# A nanobody against the Thiomonas excisionase

The target is the excisionase Xis from Thiomonas.

Target sequence: MTQTPTQTPPAQTLLTVKTVQQWTQLSRTTIYRLTVSGHLHPVRIGRALRFRRDEIAALMQNGVTTIADNLAP

Starting nanobody, numbered sequentially along its chain: QVQLQESGGGLVQPGGSLRLSCTASESGYRTLLTGWYRQISGKERELVARIDSATGSTDYSDSVKGRFTITRDNTKNTVYLQMNSLKRGDTAVYYCNAYVTNPEELLEIWGQGTQVTVSS

All structures and binding effects described here are predicted by computation, not measured.

## The binder's loops along target Tyr32 and Leu49

Step 1 makes three substitutions in the binder: p.Ala54Gly, p.Thr101Ala and p.Leu106Ile. Ala54 in CDR2 grazes target Arg33, and Thr101 in CDR3 hydrogen-bonds to target Arg28. Leu106, also in CDR3, rests against target Val17, Tyr32 and Leu49, and its backbone hydrogen-bonds to that of Leu49.

Predicted binding is about the same, so the starting design remains the current lead. The pose shifts, however. Gly54 and Ala101 make no lasting contact, Ile106 lies against target Leu14 and Arg50 with a backbone bond to Leu14, and binder Trp110 meets target Pro9. The new contacts may offset those lost.

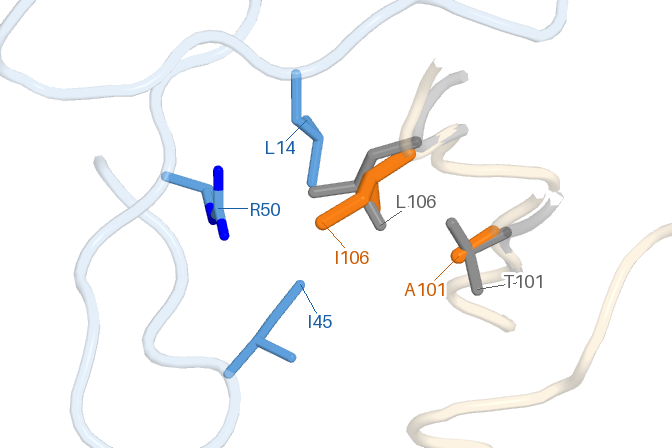
Substitutions p.Leu106Ile and p.Thr101Ala near target Leu14, Ile45 and Arg50, with the old binder laid onto the new pose, old side chains gray, new ones orange and target residues blue. Dashes in these pictures mark polar contacts in a single prediction; the discussion ignores those that don't recur across predictions.

Step 2 is p.Leu107Ala, at a CDR3 leucine that lies against target Arg47 and Ala48. The variant is expected to be a weaker binder than the current lead, and it has no reliable modelled pose. Alanine probably falls short of the nonpolar surface that leucine covers, which can include the hydrocarbon stem of an arginine.

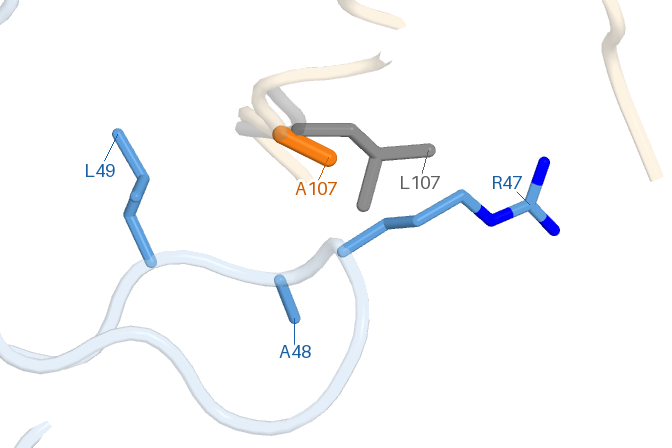
Substitution p.Leu107Ala overlaid on the earlier pose, with target Arg47, Ala48 and Leu49.

Step 3 combines p.Thr55Tyr, p.Tyr99Asn and p.Leu107Lys. Thr55 in CDR2 just reaches target Arg33, Tyr99 in CDR3 covers target Val36 and Leu49, and Leu107 meets target Arg47 and Ala48. A weaker binder is expected, and its placement is uncertain. Asparagine gives up a broad ring and lysine brings positive charge toward an arginine. Either could hurt, but the substitutions are not separated here.

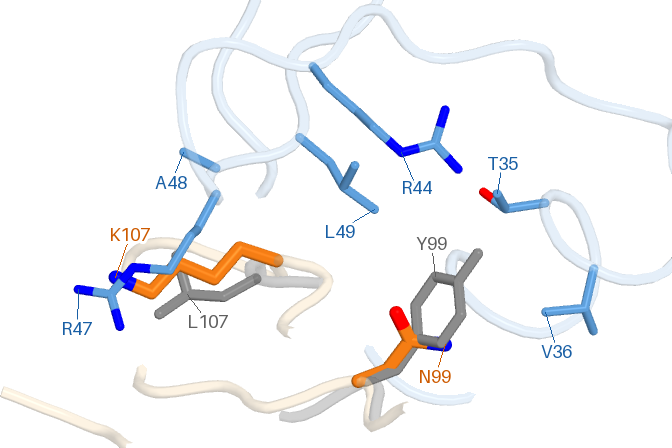
Substitutions p.Tyr99Asn and p.Leu107Lys on the earlier pose, with target Val36, Arg47, Ala48 and Leu49.

Step 4 turns to CDR1 with p.Leu33Phe. Binder Leu33 makes only glancing contact with target Tyr32 and Val36. This design is expected to bind more weakly than the current lead. No dependable pose shows why, though there may be too little room for a rigid aromatic ring.

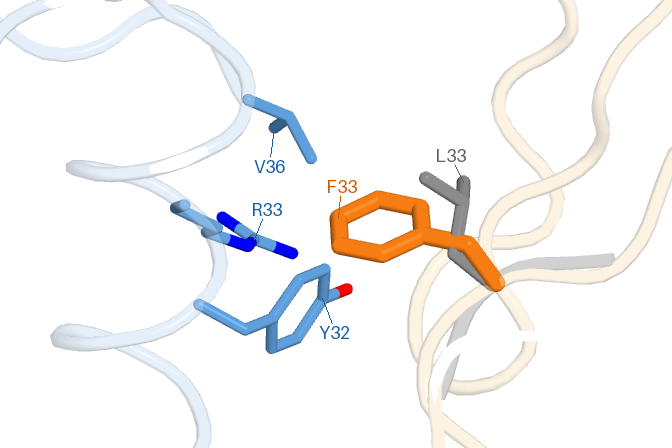
Substitution p.Leu33Phe on the earlier pose, beside target Tyr32, Arg33 and Val36.

Step 5 brings p.Thr101Leu, p.Pro103Tyr and p.Leu106Phe into CDR3. Thr101 hydrogen-bonds to target Arg28, Pro103 brushes the same arginine, and Leu106 sits among target Val17, Tyr32 and Leu49. The prediction is a weaker binder, with no well-defined complex. All three side chains grow, so crowding is plausible. Loss of the threonine hydroxyl is a less convincing explanation, since step 1 also removes it at no net cost.

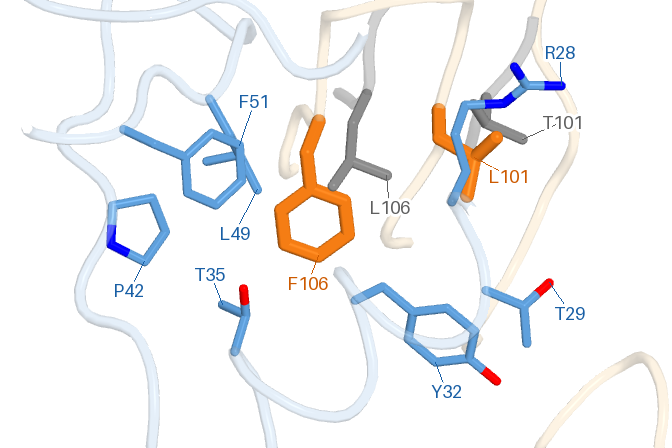
Substitutions p.Leu106Phe and p.Thr101Leu on the earlier pose, with target Arg28, Tyr32, Leu49 and Phe51.

## The CDR2 edge and the nonpolar patch

Step 6 is p.Ser57Leu, at a CDR2 serine with no persistent contact with the target. The result is expected to be a weaker binder, and it cannot be placed reliably. The contacts do not explain this outcome.

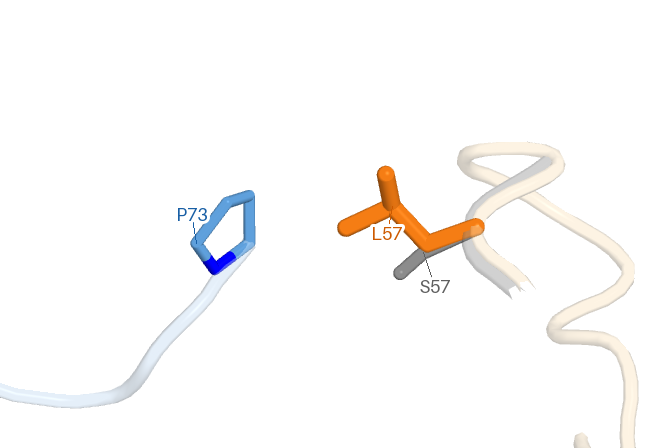
Substitution p.Ser57Leu overlaid on the earlier pose, near target Pro73.

Step 7 joins p.Leu32His, p.Tyr99His and p.Pro103Gly. Binder Leu32 in CDR1 leans on target Tyr32, Tyr99 covers target Val36 and Leu49, and Pro103 skims target Arg28. Binding is predicted to weaken, and the pose is unresolved. The polar histidines may suit these surfaces poorly, and glycine may loosen a loop that proline restrains.

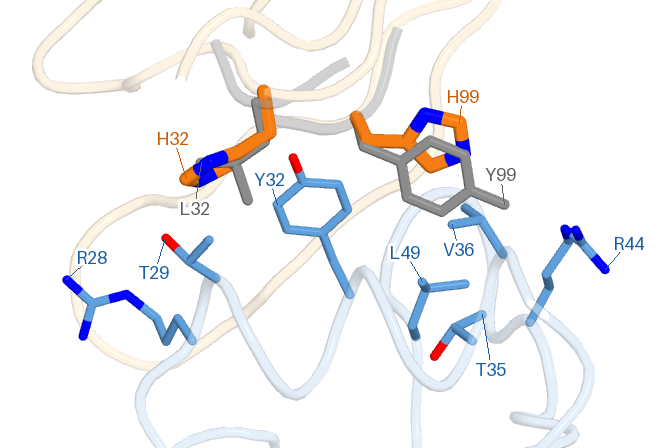
Substitutions p.Tyr99His and p.Leu32His on the earlier pose, with target Tyr32, Val36 and Leu49.

Step 8 makes p.Leu106Trp alone, replacing the leucine that nestles among target Val17, Tyr32 and Leu49. Tryptophan is expected to give a weaker binder, and no trustworthy pose emerges. Its large ring system probably fits this patch poorly and could disturb the backbone pairing with target Leu49.

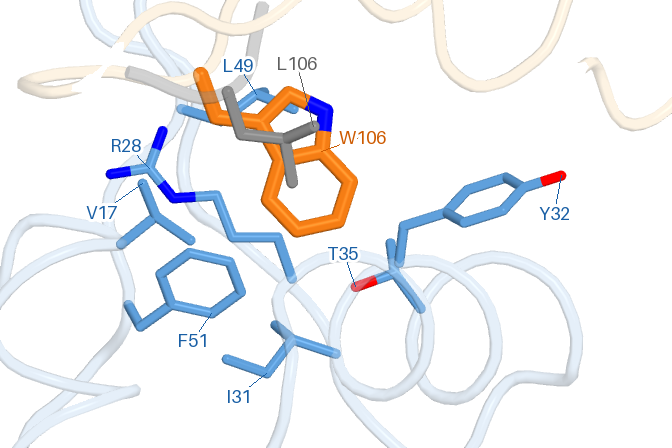
Substitution p.Leu106Trp among target Val17, Ile31, Tyr32, Leu49 and Phe51.

Step 9 consists of p.Thr55Ile, p.Tyr99Glu and p.Asn102Lys. Thr55 lightly touches target Arg33, Tyr99 lies over target Val36 and Leu49, and the backbone of Asn102 hydrogen-bonds to target Arg28. The expected result is a weaker binder, of uncertain orientation. Glutamate would put a charge against nonpolar side chains, while lysine could be repelled by target Arg28. Their individual effects are unknown.

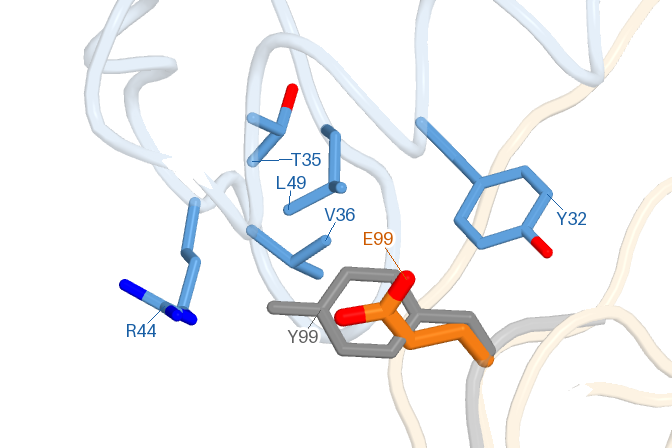
Substitution p.Tyr99Glu on the earlier pose, with target Tyr32, Val36, Arg44 and Leu49.

Step 10 introduces p.Asp52Gln, p.Leu106Met and p.Glu108Trp. Asp52 in CDR2 hydrogen-bonds to target Tyr32 and forms a salt bridge with target Arg33. Leu106 occupies its patch beside target Leu49. Glu108 in CDR3 pairs with the charge of target Arg44 and makes a backbone bond to target Arg47.

This variant is expected to be a weaker binder, and its contacts cannot be assigned. Removing acids that face arginines is a likely cost, although the flexible methionine may contribute too.

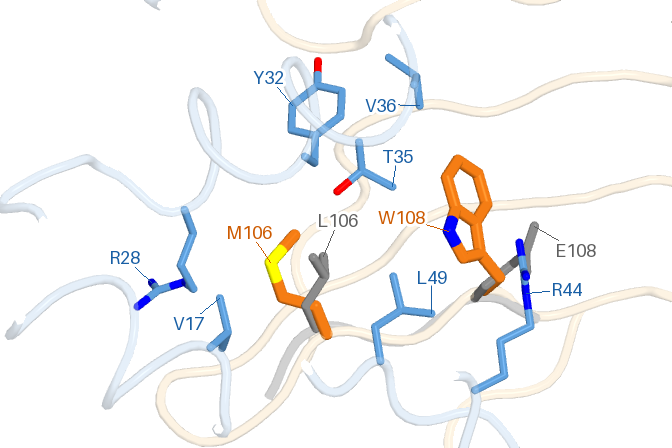
Substitutions p.Leu106Met and p.Glu108Trp on the earlier pose, with target Val17, Tyr32, Arg44 and Leu49.

Step 11 groups p.Leu32Phe, p.Pro103Glu and p.Leu106Phe. Both binder leucines touch target Tyr32, Leu106 also meets target Val17 and Leu49, and Pro103 sits at the fringe of target Arg28. Weaker binding is predicted, without a settled pose. Poor tolerance of a ring at position 106 would agree with steps 5 and 8, but phenylalanine is not tested alone.

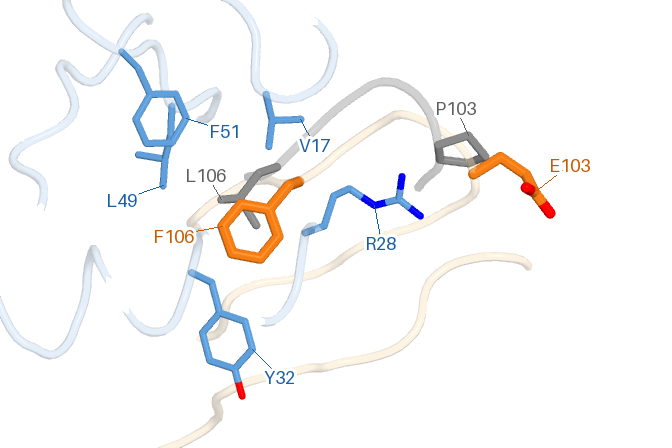
Substitutions p.Leu106Phe and p.Pro103Glu on the earlier pose, with target Val17, Arg28, Tyr32 and Leu49.

Step 12 applies p.Leu32Ala, p.Ala54Ser and p.Tyr99Asp. Leu32 rests on target Tyr32, Ala54 scarcely reaches target Arg33, and Tyr99 covers target Val36 and Leu49. Against the current lead, still the starting design, a weaker binder is expected. The model offers no firm placement, but shortening the side chains at positions 32 and 99 probably sacrifices nonpolar contact, and aspartate is costly to bury.

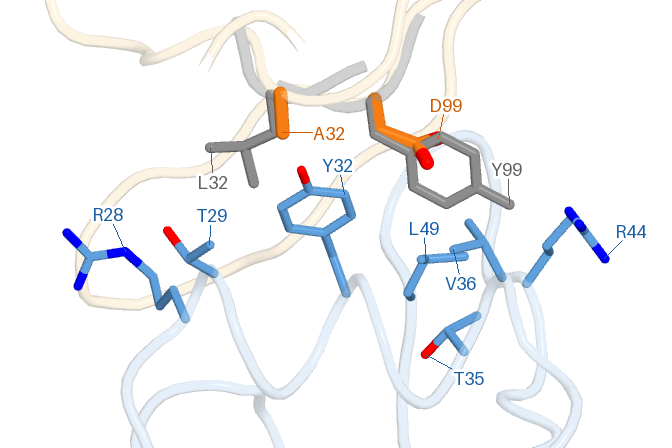
Substitutions p.Tyr99Asp and p.Leu32Ala on the earlier pose, with target Tyr32, Val36 and Leu49.

## Around the target's basic side chains

Step 13 is p.Pro103Ile, at the CDR3 proline that brushes target Arg28. The variant is expected to bind about as well as the current lead and is not carried forward. It adopts a different pose, in which the Ile103 backbone hydrogen-bonds to target Tyr32. Proline thus seems dispensable for predicted strength, though it may influence how the binder sits.

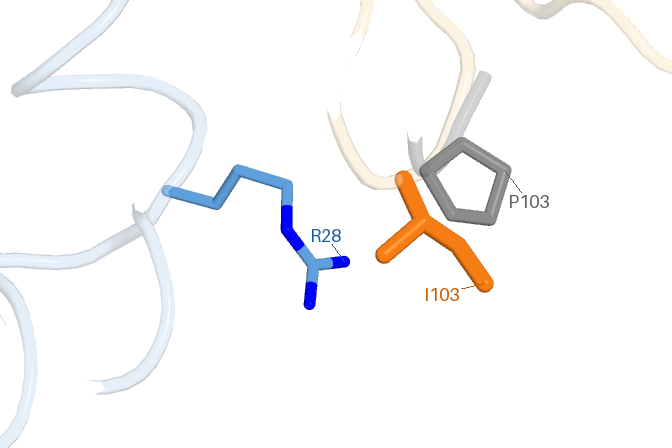
Substitution p.Pro103Ile near target Arg28, with the old binder laid onto the new pose.

Step 14 changes the neighbouring residue with p.Asn102Trp. Asn102 hydrogen-bonds to target Arg28 through its backbone. Here the expectation is a weaker binder, with no clear pose. A backbone bond does not itself require asparagine, so the effect may be indirect, with the bulky tryptophan altering the shape of the loop.

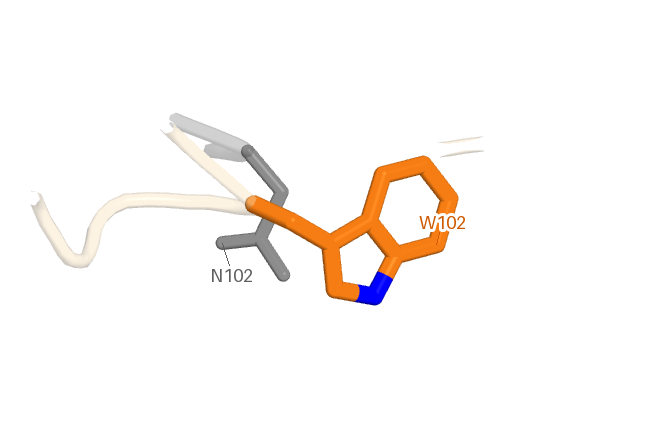
Substitution p.Asn102Trp on the earlier pose, with no target residue close enough to draw.

Step 15 exchanges acids through p.Asp52Glu, p.Glu104Asp and p.Glu105Asp. Asp52 hydrogen-bonds to target Tyr32 and pairs with target Arg33. In CDR3, Glu104 forms a salt bridge with target Lys18, while Glu105 only skirts target Val17 and Arg28.

The design is expected to be a much stronger binder and becomes the current lead, carrying all three substitutions forward. In a shifted pose, Glu52 keeps the hydrogen bond and salt bridge and also lies against target Tyr32. Asp104 still pairs with target Lys18, and Asp105 gains a salt bridge to target Arg50.

Net charge is unchanged, so geometry is the likely reason. Adding or removing a methylene group changes where a carboxylate can comfortably sit. Because the substitutions arrive together, none can take the credit alone.

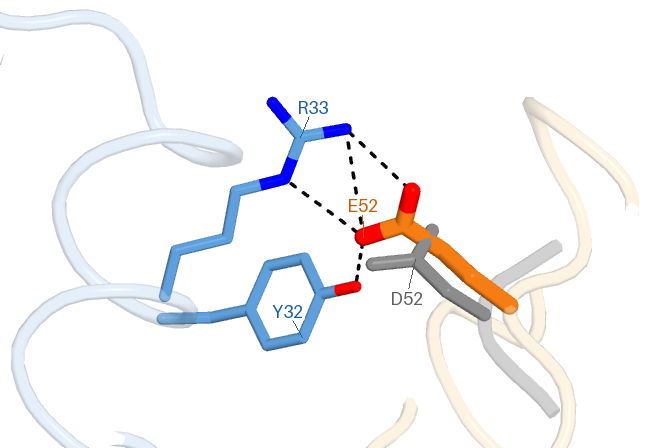
Substitution p.Asp52Glu beside target Tyr32 and Arg33.

## The target's Tyr32 helix and adjoining strands

Step 16 is p.Leu33Gly. In the current lead, binder Leu33 presses against target Tyr32 and Val36. A far stronger binder is expected, and this variant takes over as the current lead.

Gly33 hardly contacts target Tyr32, but its surroundings rearrange. Binder Arg50 now meets target Val36, and Glu52 lies along target Arg33. Meanwhile, target Tyr32 loses its hydrogen bond to Glu52 and its contact with Leu106. Removing the side chain probably lets CDR2 settle against the helix. That reading also fits step 4, where a larger residue at this position weakens predicted binding.

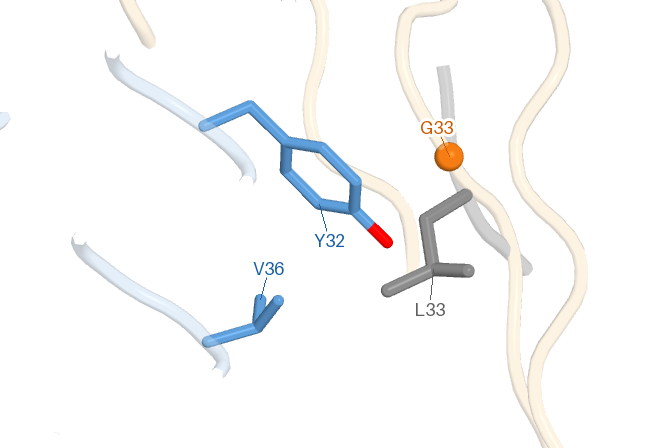
Substitution p.Leu33Gly opposite target Tyr32 and Val36.

Step 17 combines p.Thr101Ile, p.Leu106Gly and p.Glu108Met. Thr101 touches and hydrogen-bonds to target Arg28. Leu106 now contacts target Val17, Leu49 and Phe51, and Glu108 forms its salt bridge with target Arg44. Their backbones pair with target Leu49 and Arg47, respectively.

The variant is expected to be a much weaker binder than the current lead and is set aside. It has no credible pose. Losing a hydroxyl, a nonpolar anchor and a charge together probably undermines much of the CDR3 contact, though the share of each is unknown.

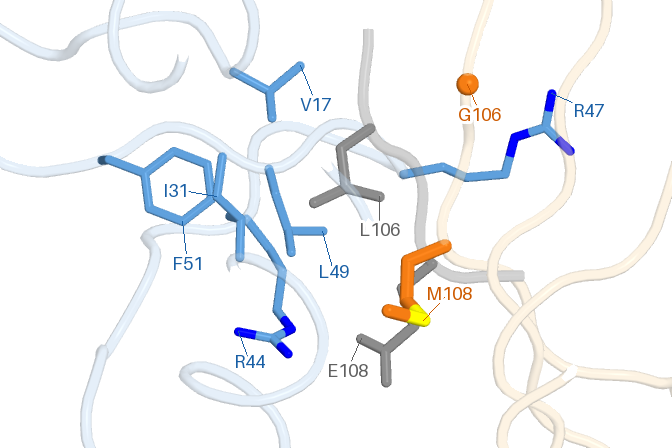
Substitutions p.Leu106Gly and p.Glu108Met on the earlier pose, with target Val17, Arg44, Leu49 and Phe51.

## The interface as a whole

The best design overall comes from step 16 and carries p.Leu33Gly, p.Asp52Glu, p.Glu104Asp and p.Glu105Asp. It is expected to be a far stronger binder than the starting nanobody, and its interface is modelled with confidence.

Final sequence: QVQLQESGGGLVQPGGSLRLSCTASESGYRTLGTGWYRQISGKERELVARIESATGSTDYSDSVKGRFTITRDNTKNTVYLQMNSLKRGDTAVYYCNAYVTNPDDLLEIWGQGTQVTVSS

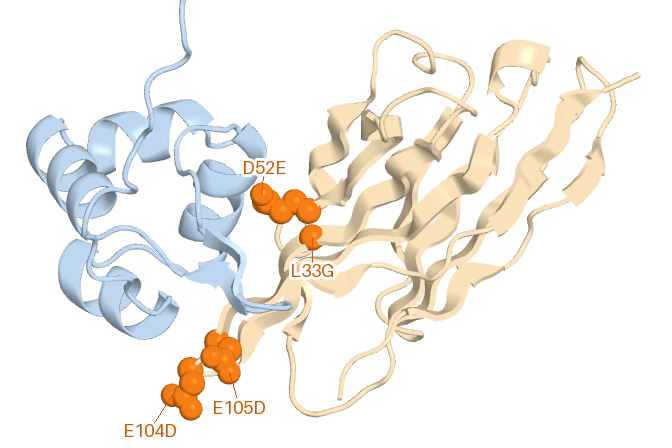
The final complex, with the target pale blue, the binder pale orange and the side chains that differ from the start as orange spheres.

The predictions favor a binder whose CDR3 runs alongside the target backbone, with Leu106 hydrogen-bonded to target Leu49 and Glu108 to target Arg47. Leucine suits both position 106, against target Val17, Leu49 and Phe51, and position 107, against target Arg47 and Ala48. Tyr99 spreads over target Tyr32, Thr35, Val36 and Leu49 and hydrogen-bonds to target Arg44, while Leu32 meets target Arg28 and Tyr32. Support for keeping these last two binder residues comes only from combined substitutions.

Around this nonpolar centre, the predictions favor acids of suitable length: Glu52 for target Arg33, Asp104 for target Lys18, Asp105 for target Arg50 and Glu108 for target Arg44. Target Arg28 takes hydrogen bonds from binder Thr101 and the backbone of Asn102 and Pro103. At binder position 33, facing the helix, glycine is preferred.

Taken singly, the changes predicted to weaken binding are phenylalanine at binder position 33, leucine at 57, tryptophan at 102 or 106, and alanine at 107. With less certainty, the predictions also argue against smaller polar or acidic residues at 99 and against removing the charges at 52 and 108.